# Mutating a nanobody against a GH25 family lysozyme

The target is a GH25 family lysozyme from Lactococcus lactis.

Target sequence: VPSDFVFIKATEGTKYINPTWREQADQVTQANKLLGFYHFASTGNPIAEADFFISVVKDYIGKAVLVLDFEAGAINAWGNIGARQFLNRVKEKTGINPMIYMSAEVTR

Starting nanobody, numbered sequentially: QVQLVESGGGLVQAGGSLKVSCAASGRTSSFVAMAWFRQAPGKEREFVSGITNIGVTRYADSVKGRFTISRDNTKNTVSLQMDSLKPEDTAVYYCAAIEIRPSSSGGMKVKRYWGQGTQVTVSS

Predicted starting complex, target first:
Amino acid sequence: VPSDFVFIKATEGTKYINPTWREQADQVTQANKLLGFYHFASTGNPIAEADFFISVVKDYIGKAVLVLDFEAGAINAWGNIGARQFLNRVKEKTGINPMIYMSAEVTR
Amino acid sequence: QVQLVESGGGLVQAGGSLKVSCAASGRTSSFVAMAWFRQAPGKEREFVSGITNIGVTRYADSVKGRFTISRDNTKNTVSLQMDSLKPEDTAVYYCAAIEIRPSSSGGMKVKRYWGQGTQVTVSS
Repeated sequence: VPSDFVFIKATEGTKYINPTWREQADQVTQANKLLGFYHFASTGNPIAEADFFISVVKDYIGKAVLVLDFEAGAINAWGNIGARQFLNRVKEKTGINPMIYMSAEVTR
Repeated sequence: QVQLVESGGGLVQAGGSLKVSCAASGRTSSFVAMAWFRQAPGKEREFVSGITNIGVTRYADSVKGRFTISRDNTKNTVSLQMDSLKPEDTAVYYCAAIEIRPSSSGGMKVKRYWGQGTQVTVSS
């Protein structure tokens, strides 16, 4: 079954950039496929991590779904407040409502 | 349970128009996109059109300019308006929903849900 949607890791924390994210995104666009990016949350400042994510994928704002990958370490450090800060910052800066993903183990 | 139900298929003469619709029910809040695929006799299922939860659309080259995908966010319904239909558009049209699921090993996985299909037949 051909892929109709490609979901690409863009960033993690405030420093990591997936080295092939742009090549992957360009290939997806050229193939006429739907595109999404995710940021893997770490334990840093949620606003700083949101700004970093936006800065990296800025050319694709409005063209891709944006997602926060919010798993155990970040859940412990950020809680619901930190996750909301990240999501609100992305919406504020881009006008795009991001989605959030949490691991099933933590959502208990 | 997620369910997708297509409607609106039928028989139409070449050059005519038809609208197919797909209603999603169940757990739908995690859908990032909905799409239409089609499968003609003896061929593989192929992408026709898709729309993301932020309104970005894509179309296969063979249908661009003739087909229009739209979404009603309040009803989790996606529709495909098909104009200037050709006999080669004859196929079963399938609705798909695309969900991002957490992975036990970390990262995100994509899961697709499919409807039962609706037949579109274009006579010459």

Every structure and binding effect here is computed rather than measured.

## I54F and G107S

Is the I54F/G107S mutant predicted to strengthen or weaken binding? To weaken it. In the binder's CDR2, Ile54 rests against target Ala64 and Val65, and phenylalanine adds Gly62 and Ile96. In CDR3, serine loses Gly107's faint touch on target Tyr38. Wider contact need not mean a better fit, though either mutation could be responsible.

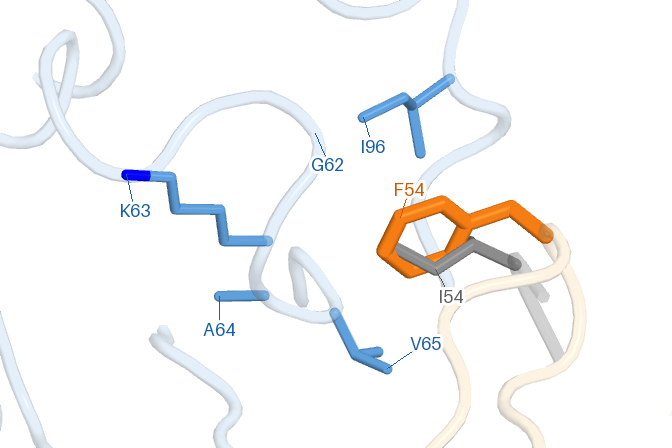
I54F near target Gly62, Ala64, Val65 and Ile96, with the old side chain gray, the new one orange and the target blue. Throughout, dashed lines are the polar contacts of just the one model drawn; some don't hold up in repeat predictions, and the text doesn't count them.

## P102R

Is P102R an improvement over the parent sequence? Yes, a predicted improvement, and it is carried forward. Pro102 in CDR3 meets only target Tyr101. Arginine keeps that contact, adds a backbone hydrogen bond to it, and forms salt bridges with target Asp69 and Glu71. Bringing a long, positive side chain to this acidic pair probably explains the gain.

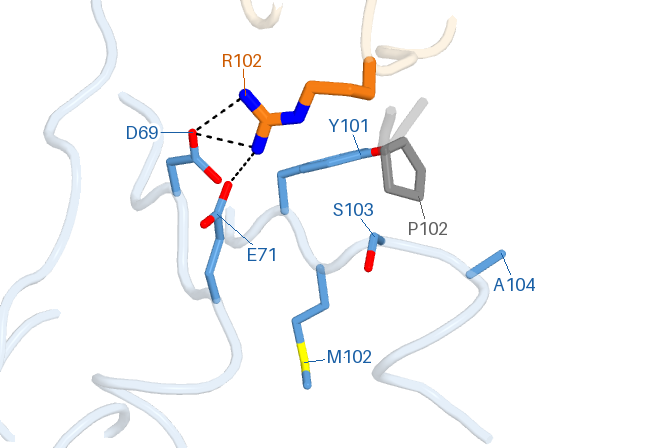
P102R with target Asp69, Glu71 and Tyr101.

## R58N

Where does R58N stand relative to the new parent sequence? Behind it in predicted binding. Arg58 in CDR2 lies along target Asn32, Lys33 and Leu34, hydrogen bonding to the Lys33 backbone. Asparagine bonds to the Asn32 backbone instead and packs only against Leu34, so it seems too short to cover this stretch.

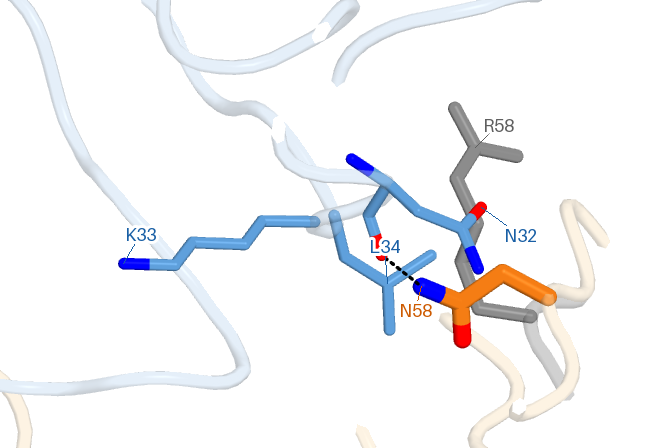
R58N with target Asn32, Lys33 and Leu34.

## S30I

What does S30I do to affinity? Nothing meaningful in the prediction, so the parent sequence stays. Serine and isoleucine at this CDR1 position both just graze target Met99, apparently leaving a hydrophobic side chain little to grip.

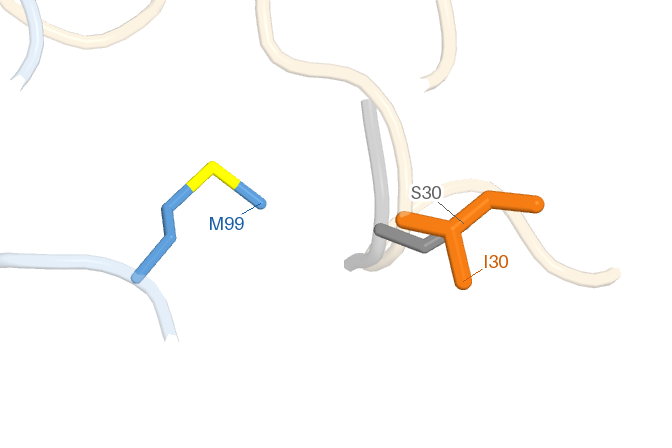
S30I with target Met99.

## S30G and R112Y

Should we expect S30G with R112Y to strengthen or weaken binding? Neither; predicted binding stays about the same, and the pair is set aside. Binder position 30 remains peripheral. In CDR3, tyrosine keeps Arg112's contact with target Val1 but trades the Asp4 salt bridge for hydrogen bonds to the backbone of Pro2 and Asp4, which may compensate.

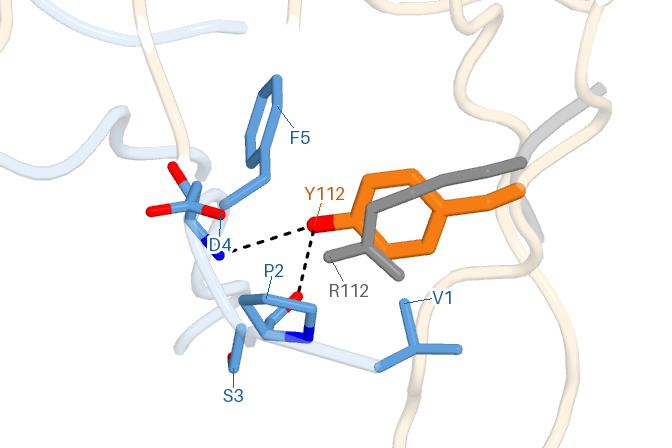
R112Y with target Val1, Pro2 and Asp4.

## G50L and R112N

Does the G50L/R112N mutant improve on the parent sequence? No, it is a predicted step backward. Asn112 loses arginine's hold on target Val1 and Asp4. In CDR2, Gly50 hardly reaches target Leu34, whereas leucine presses against Ser3 and Leu34, and binder Thr52 loses target Phe5 and Leu34. The unreplaced salt bridge, crowding by leucine, or both could account for this.

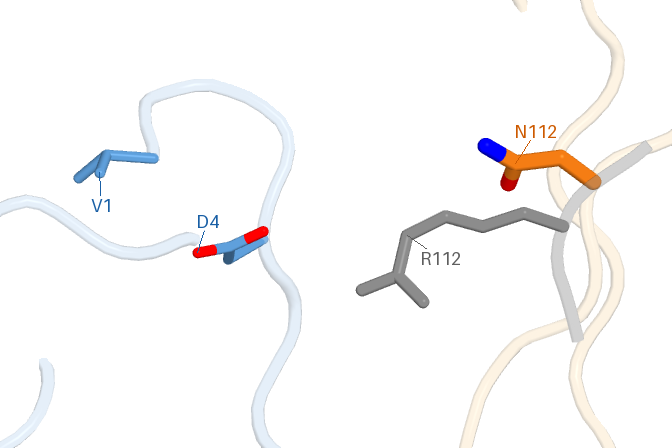
R112N with target Val1 and Asp4.

## R101H

How does R101H compare with the parent sequence? It is level in computed binding and is not kept. Arginine and histidine at this CDR3 position only brush target Tyr101, which suggests that positive charge does little without an acidic partner.

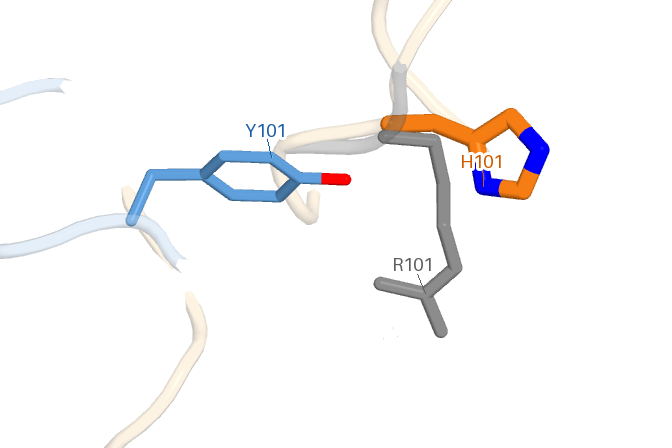
Binder mutation R101H with target Tyr101.

## F31W and I54L

What do F31W and I54L do to predicted affinity? They lower it. Either aromatic ring at CDR1 position 31 scarcely meets target Met99. Leu54 keeps target Val65 but exchanges Gly62 and Ala64 for Ile96. Leucine branches farther from the backbone than isoleucine and may fit this loop less well, though its effect is not isolated.

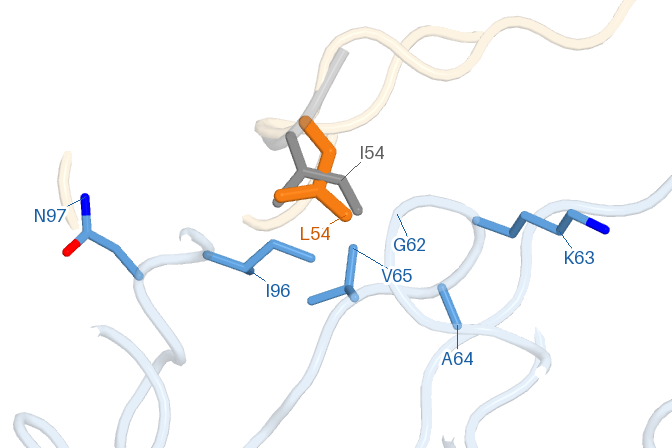
I54L with target Gly62, Ala64, Val65 and Ile96.

## R58K

Is R58K predicted to tighten or loosen binding? Neither, so the binder keeps Arg58. Lysine lacks the hydrogen bond to the target's Lys33 backbone but still lies along Asn32, Lys33 and Leu34. Taken with R58N, this suggests that a long, positive side chain matters more than that particular bond.

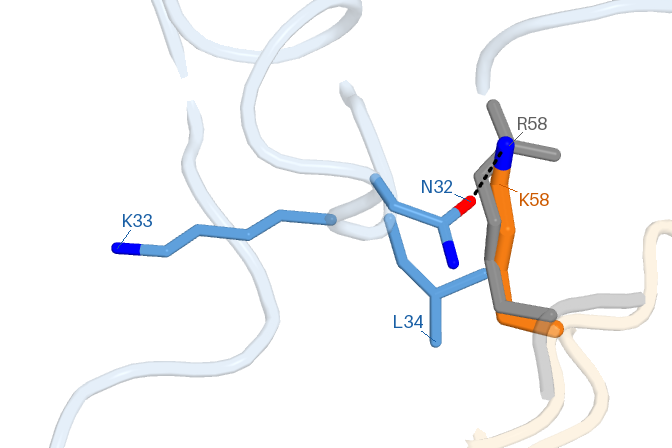
R58K with target Asn32, Lys33 and Leu34.

## S103G and M108L

Is the S103G/M108L mutant an improvement? Yes, predicted binding improves, and both CDR3 mutations join the parent sequence. Leu108 retains methionine's contacts with target Tyr38, Asp69 and Tyr101 and adds Phe7, while binder position 103 has no lasting contact before or after. Leucine may nestle better among the aromatic rings, or glycine may ease the loop's turn; we cannot divide the credit.

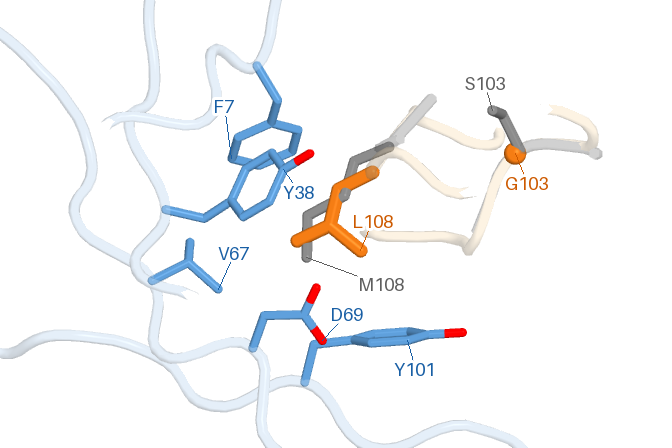
M108L and S103G with target Phe7, Tyr38, Asp69 and Tyr101.

## I100P and V110P

Where does the I100P/V110P mutant stand? Ahead in predicted binding, and it becomes the parent sequence. In CDR3, Pro100 keeps target Phe7 and Tyr101 but gives up Val67 and Met99, while Pro110 sits against target Phe5 and Phe7 as valine does. The contacts alone do not explain the gain. Proline restricts the backbone, so one or both may hold the loop in a suitable shape.

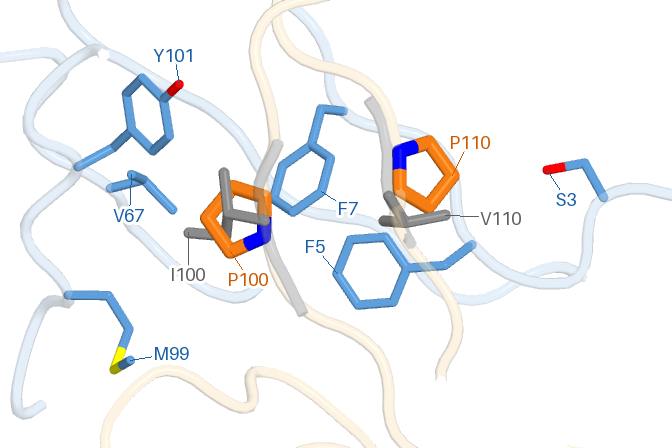
I100P and V110P with target Phe5, Phe7, Val67, Met99 and Tyr101.

## F31L and S105G

What happens to affinity with F31L and S105G? It is predicted to hold steady, and neither is kept. Binder position 31 still only skims target Met99, and position 105 in CDR3 has no stable target contact either way.

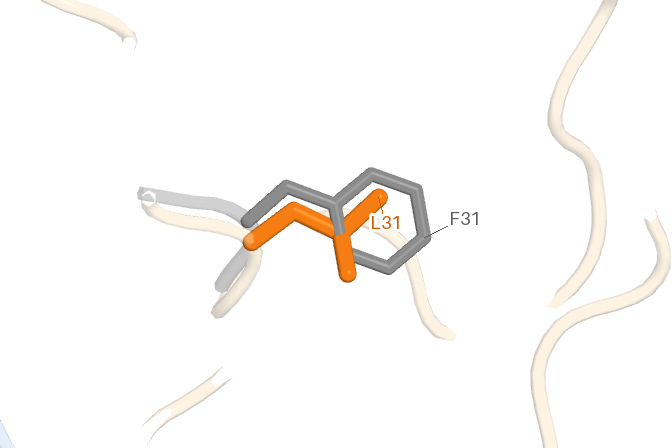
F31L, with no target residue close enough to be drawn.

## I54V and R102Y

Are I54V and R102Y together predicted to strengthen or weaken binding? To weaken it. Tyr102 touches target Tyr101 and hydrogen bonds to Asp69, but being neutral it forfeits both salt bridges. The shorter Val54 leaves target Gly62, Ala64 and Val65 for Ile96. Either loss could be costly.

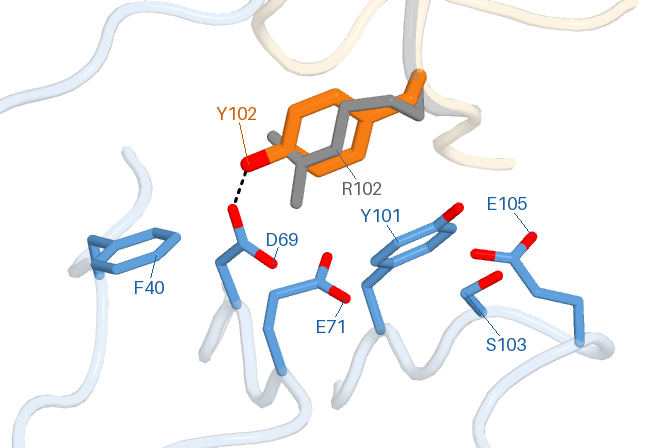
R102Y with target Asp69, Glu71 and Tyr101.

## K109I

Does K109I improve on the parent sequence? No, it is predicted to be on par, so lysine stays. Although its CDR3 neighbors both engage target Phe7, position 109 hardly reaches that ring with either side chain.

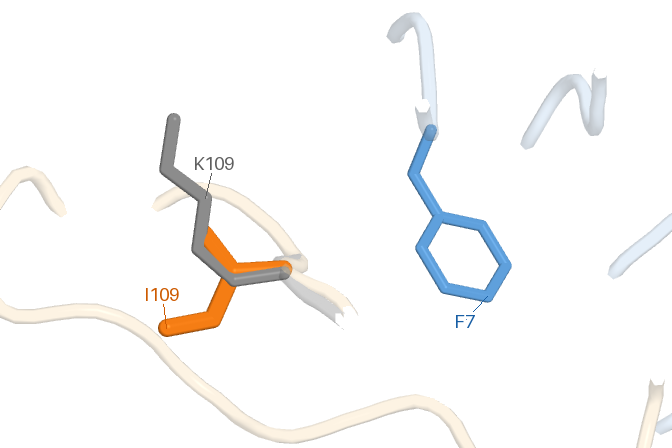
K109I with target Phe7.

## S30K and Y59Q

Where do S30K and Y59Q leave modelled binding? Level with the parent sequence, which is retained. Binder position 30 again just grazes target Met99. Position 59 in CDR2 keeps its hydrogen bond to target Asn32, presumably because the bond uses its backbone, which glutamine supplies as well as tyrosine.

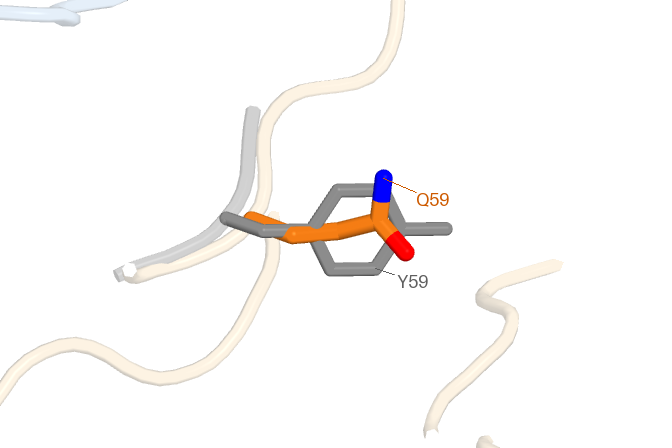
Y59Q, with no target residue near enough to be drawn.

## P100L and P110V

What do P100L and P110V do to computed affinity? They lower it. Leu100 keeps target Phe7 but swaps Tyr101 for Val67, and Val110 nearly lets go of target Phe5 and Phe7. Binder Leu108 also loses Phe7. This spreading change fits the idea that the prolines organize CDR3.

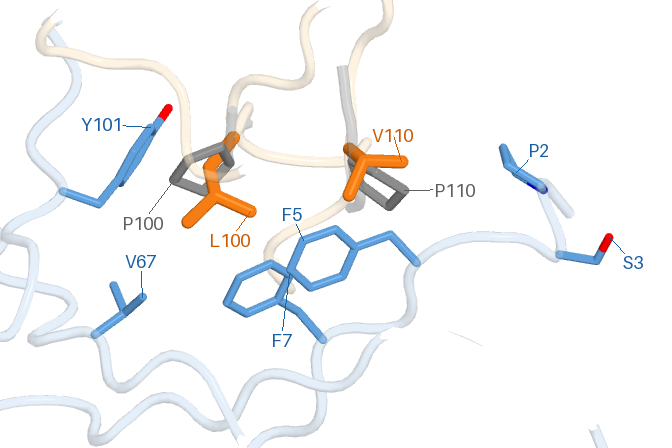
P100L and P110V with target Phe5, Phe7, Val67 and Tyr101.

## F31K and P110D

Is the F31K/P110D mutant expected to bind more strongly or more weakly? More weakly. Binder position 31 stays at the fringe. Asp110 hydrogen bonds to target Ser3 but abandons Phe5 and Phe7, and target Asp4 switches its salt bridge from binder Arg112 to Arg58. A carboxylate probably suits this aromatic patch poorly, although F31K may contribute.

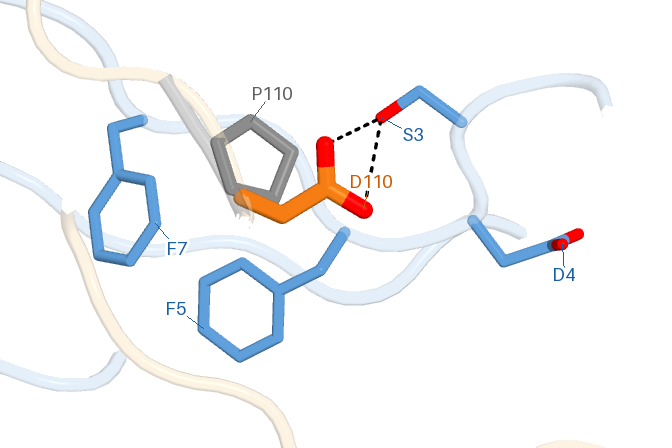
P110D with target Ser3, Asp4, Phe5 and Phe7.

## I54V and P110L

Is the I54V/P110L mutant an improvement? No, it is predicted to be a large step backward. Val54 again trades target Gly62, Ala64 and Val65 for Ile96. Leu110 still meets target Phe5 and Phe7, but binder Ile98 loses Phe5. Disturbing CDR2 and CDR3 at once may explain the size of the drop.

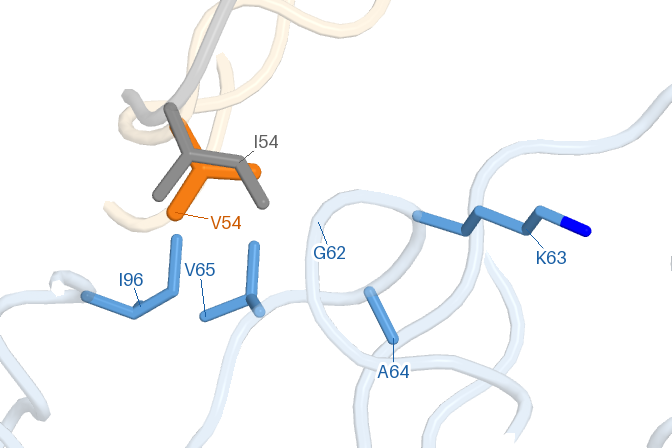
I54V with target Gly62, Ala64, Val65 and Ile96.

## G107L

Where does G107L stand relative to the parent sequence? Level in predicted binding, so it is not kept. Like glycine, leucine at this CDR3 position only brushes target Tyr38. Binder Leu108 loses target Phe7 at no evident cost, so that contact alone seems dispensable.

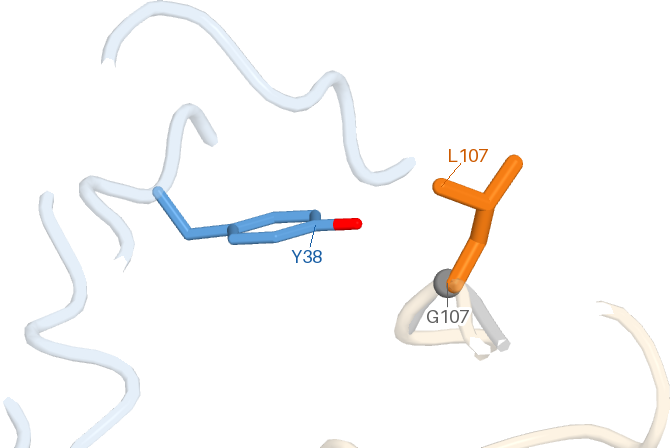
G107L with target Tyr38.

## The design with I100P, P102R, S103G, M108L and V110P

The best design carries these five CDR3 mutations. It is predicted to bind far better than the starting nanobody, and its interface is modelled with confidence.

Final sequence: QVQLVESGGGLVQAGGSLKVSCAASGRTSSFVAMAWFRQAPGKEREFVSGITNIGVTRYADSVKGRFTISRDNTKNTVSLQMDSLKPEDTAVYYCAAIEPRRGSSGGLKPKRYWGQGTQVTVSS

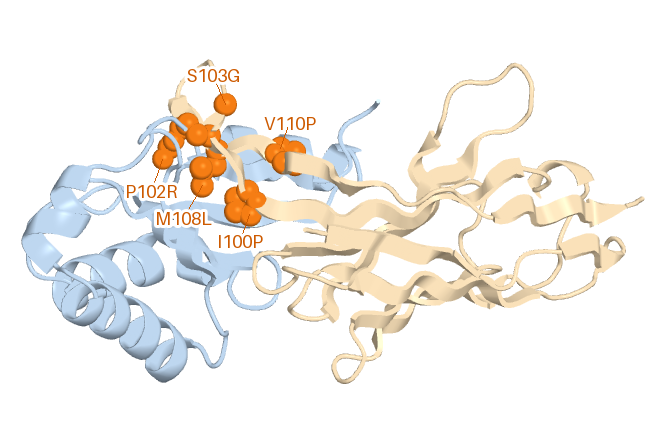
The final complex, with the target pale blue, the binder pale orange and the mutated side chains as orange spheres.

So what does this target want from a binder? In CDR3, the predictions favor arginine at 102 facing target Asp69 and Glu71, the one gain traced to a single mutation. Over the aromatic surface of target Phe5, Phe7, Tyr38 and Tyr101, they favor compact nonpolar side chains: prolines at 100 and 110, and leucine at 108 accompanied by glycine at 103. Binder position 112 appears to need a side chain that reaches target Asp4, as arginine and tyrosine do.

In CDR2, they favor arginine or lysine at 58, along target Asn32 to Leu34, and isoleucine at 54, against target Gly62, Ala64 and Val65, although every replacement of Ile54 comes with a second mutation.

The predictions argue against shortening binder residue 58 and, on the evidence of paired mutations, against reshaping 54, adding bulk at 50, removing the charge at 102 or replacing the prolines. They offer little reason to pursue peripheral binder positions such as 30, 31, 101, 105, 107 and 109.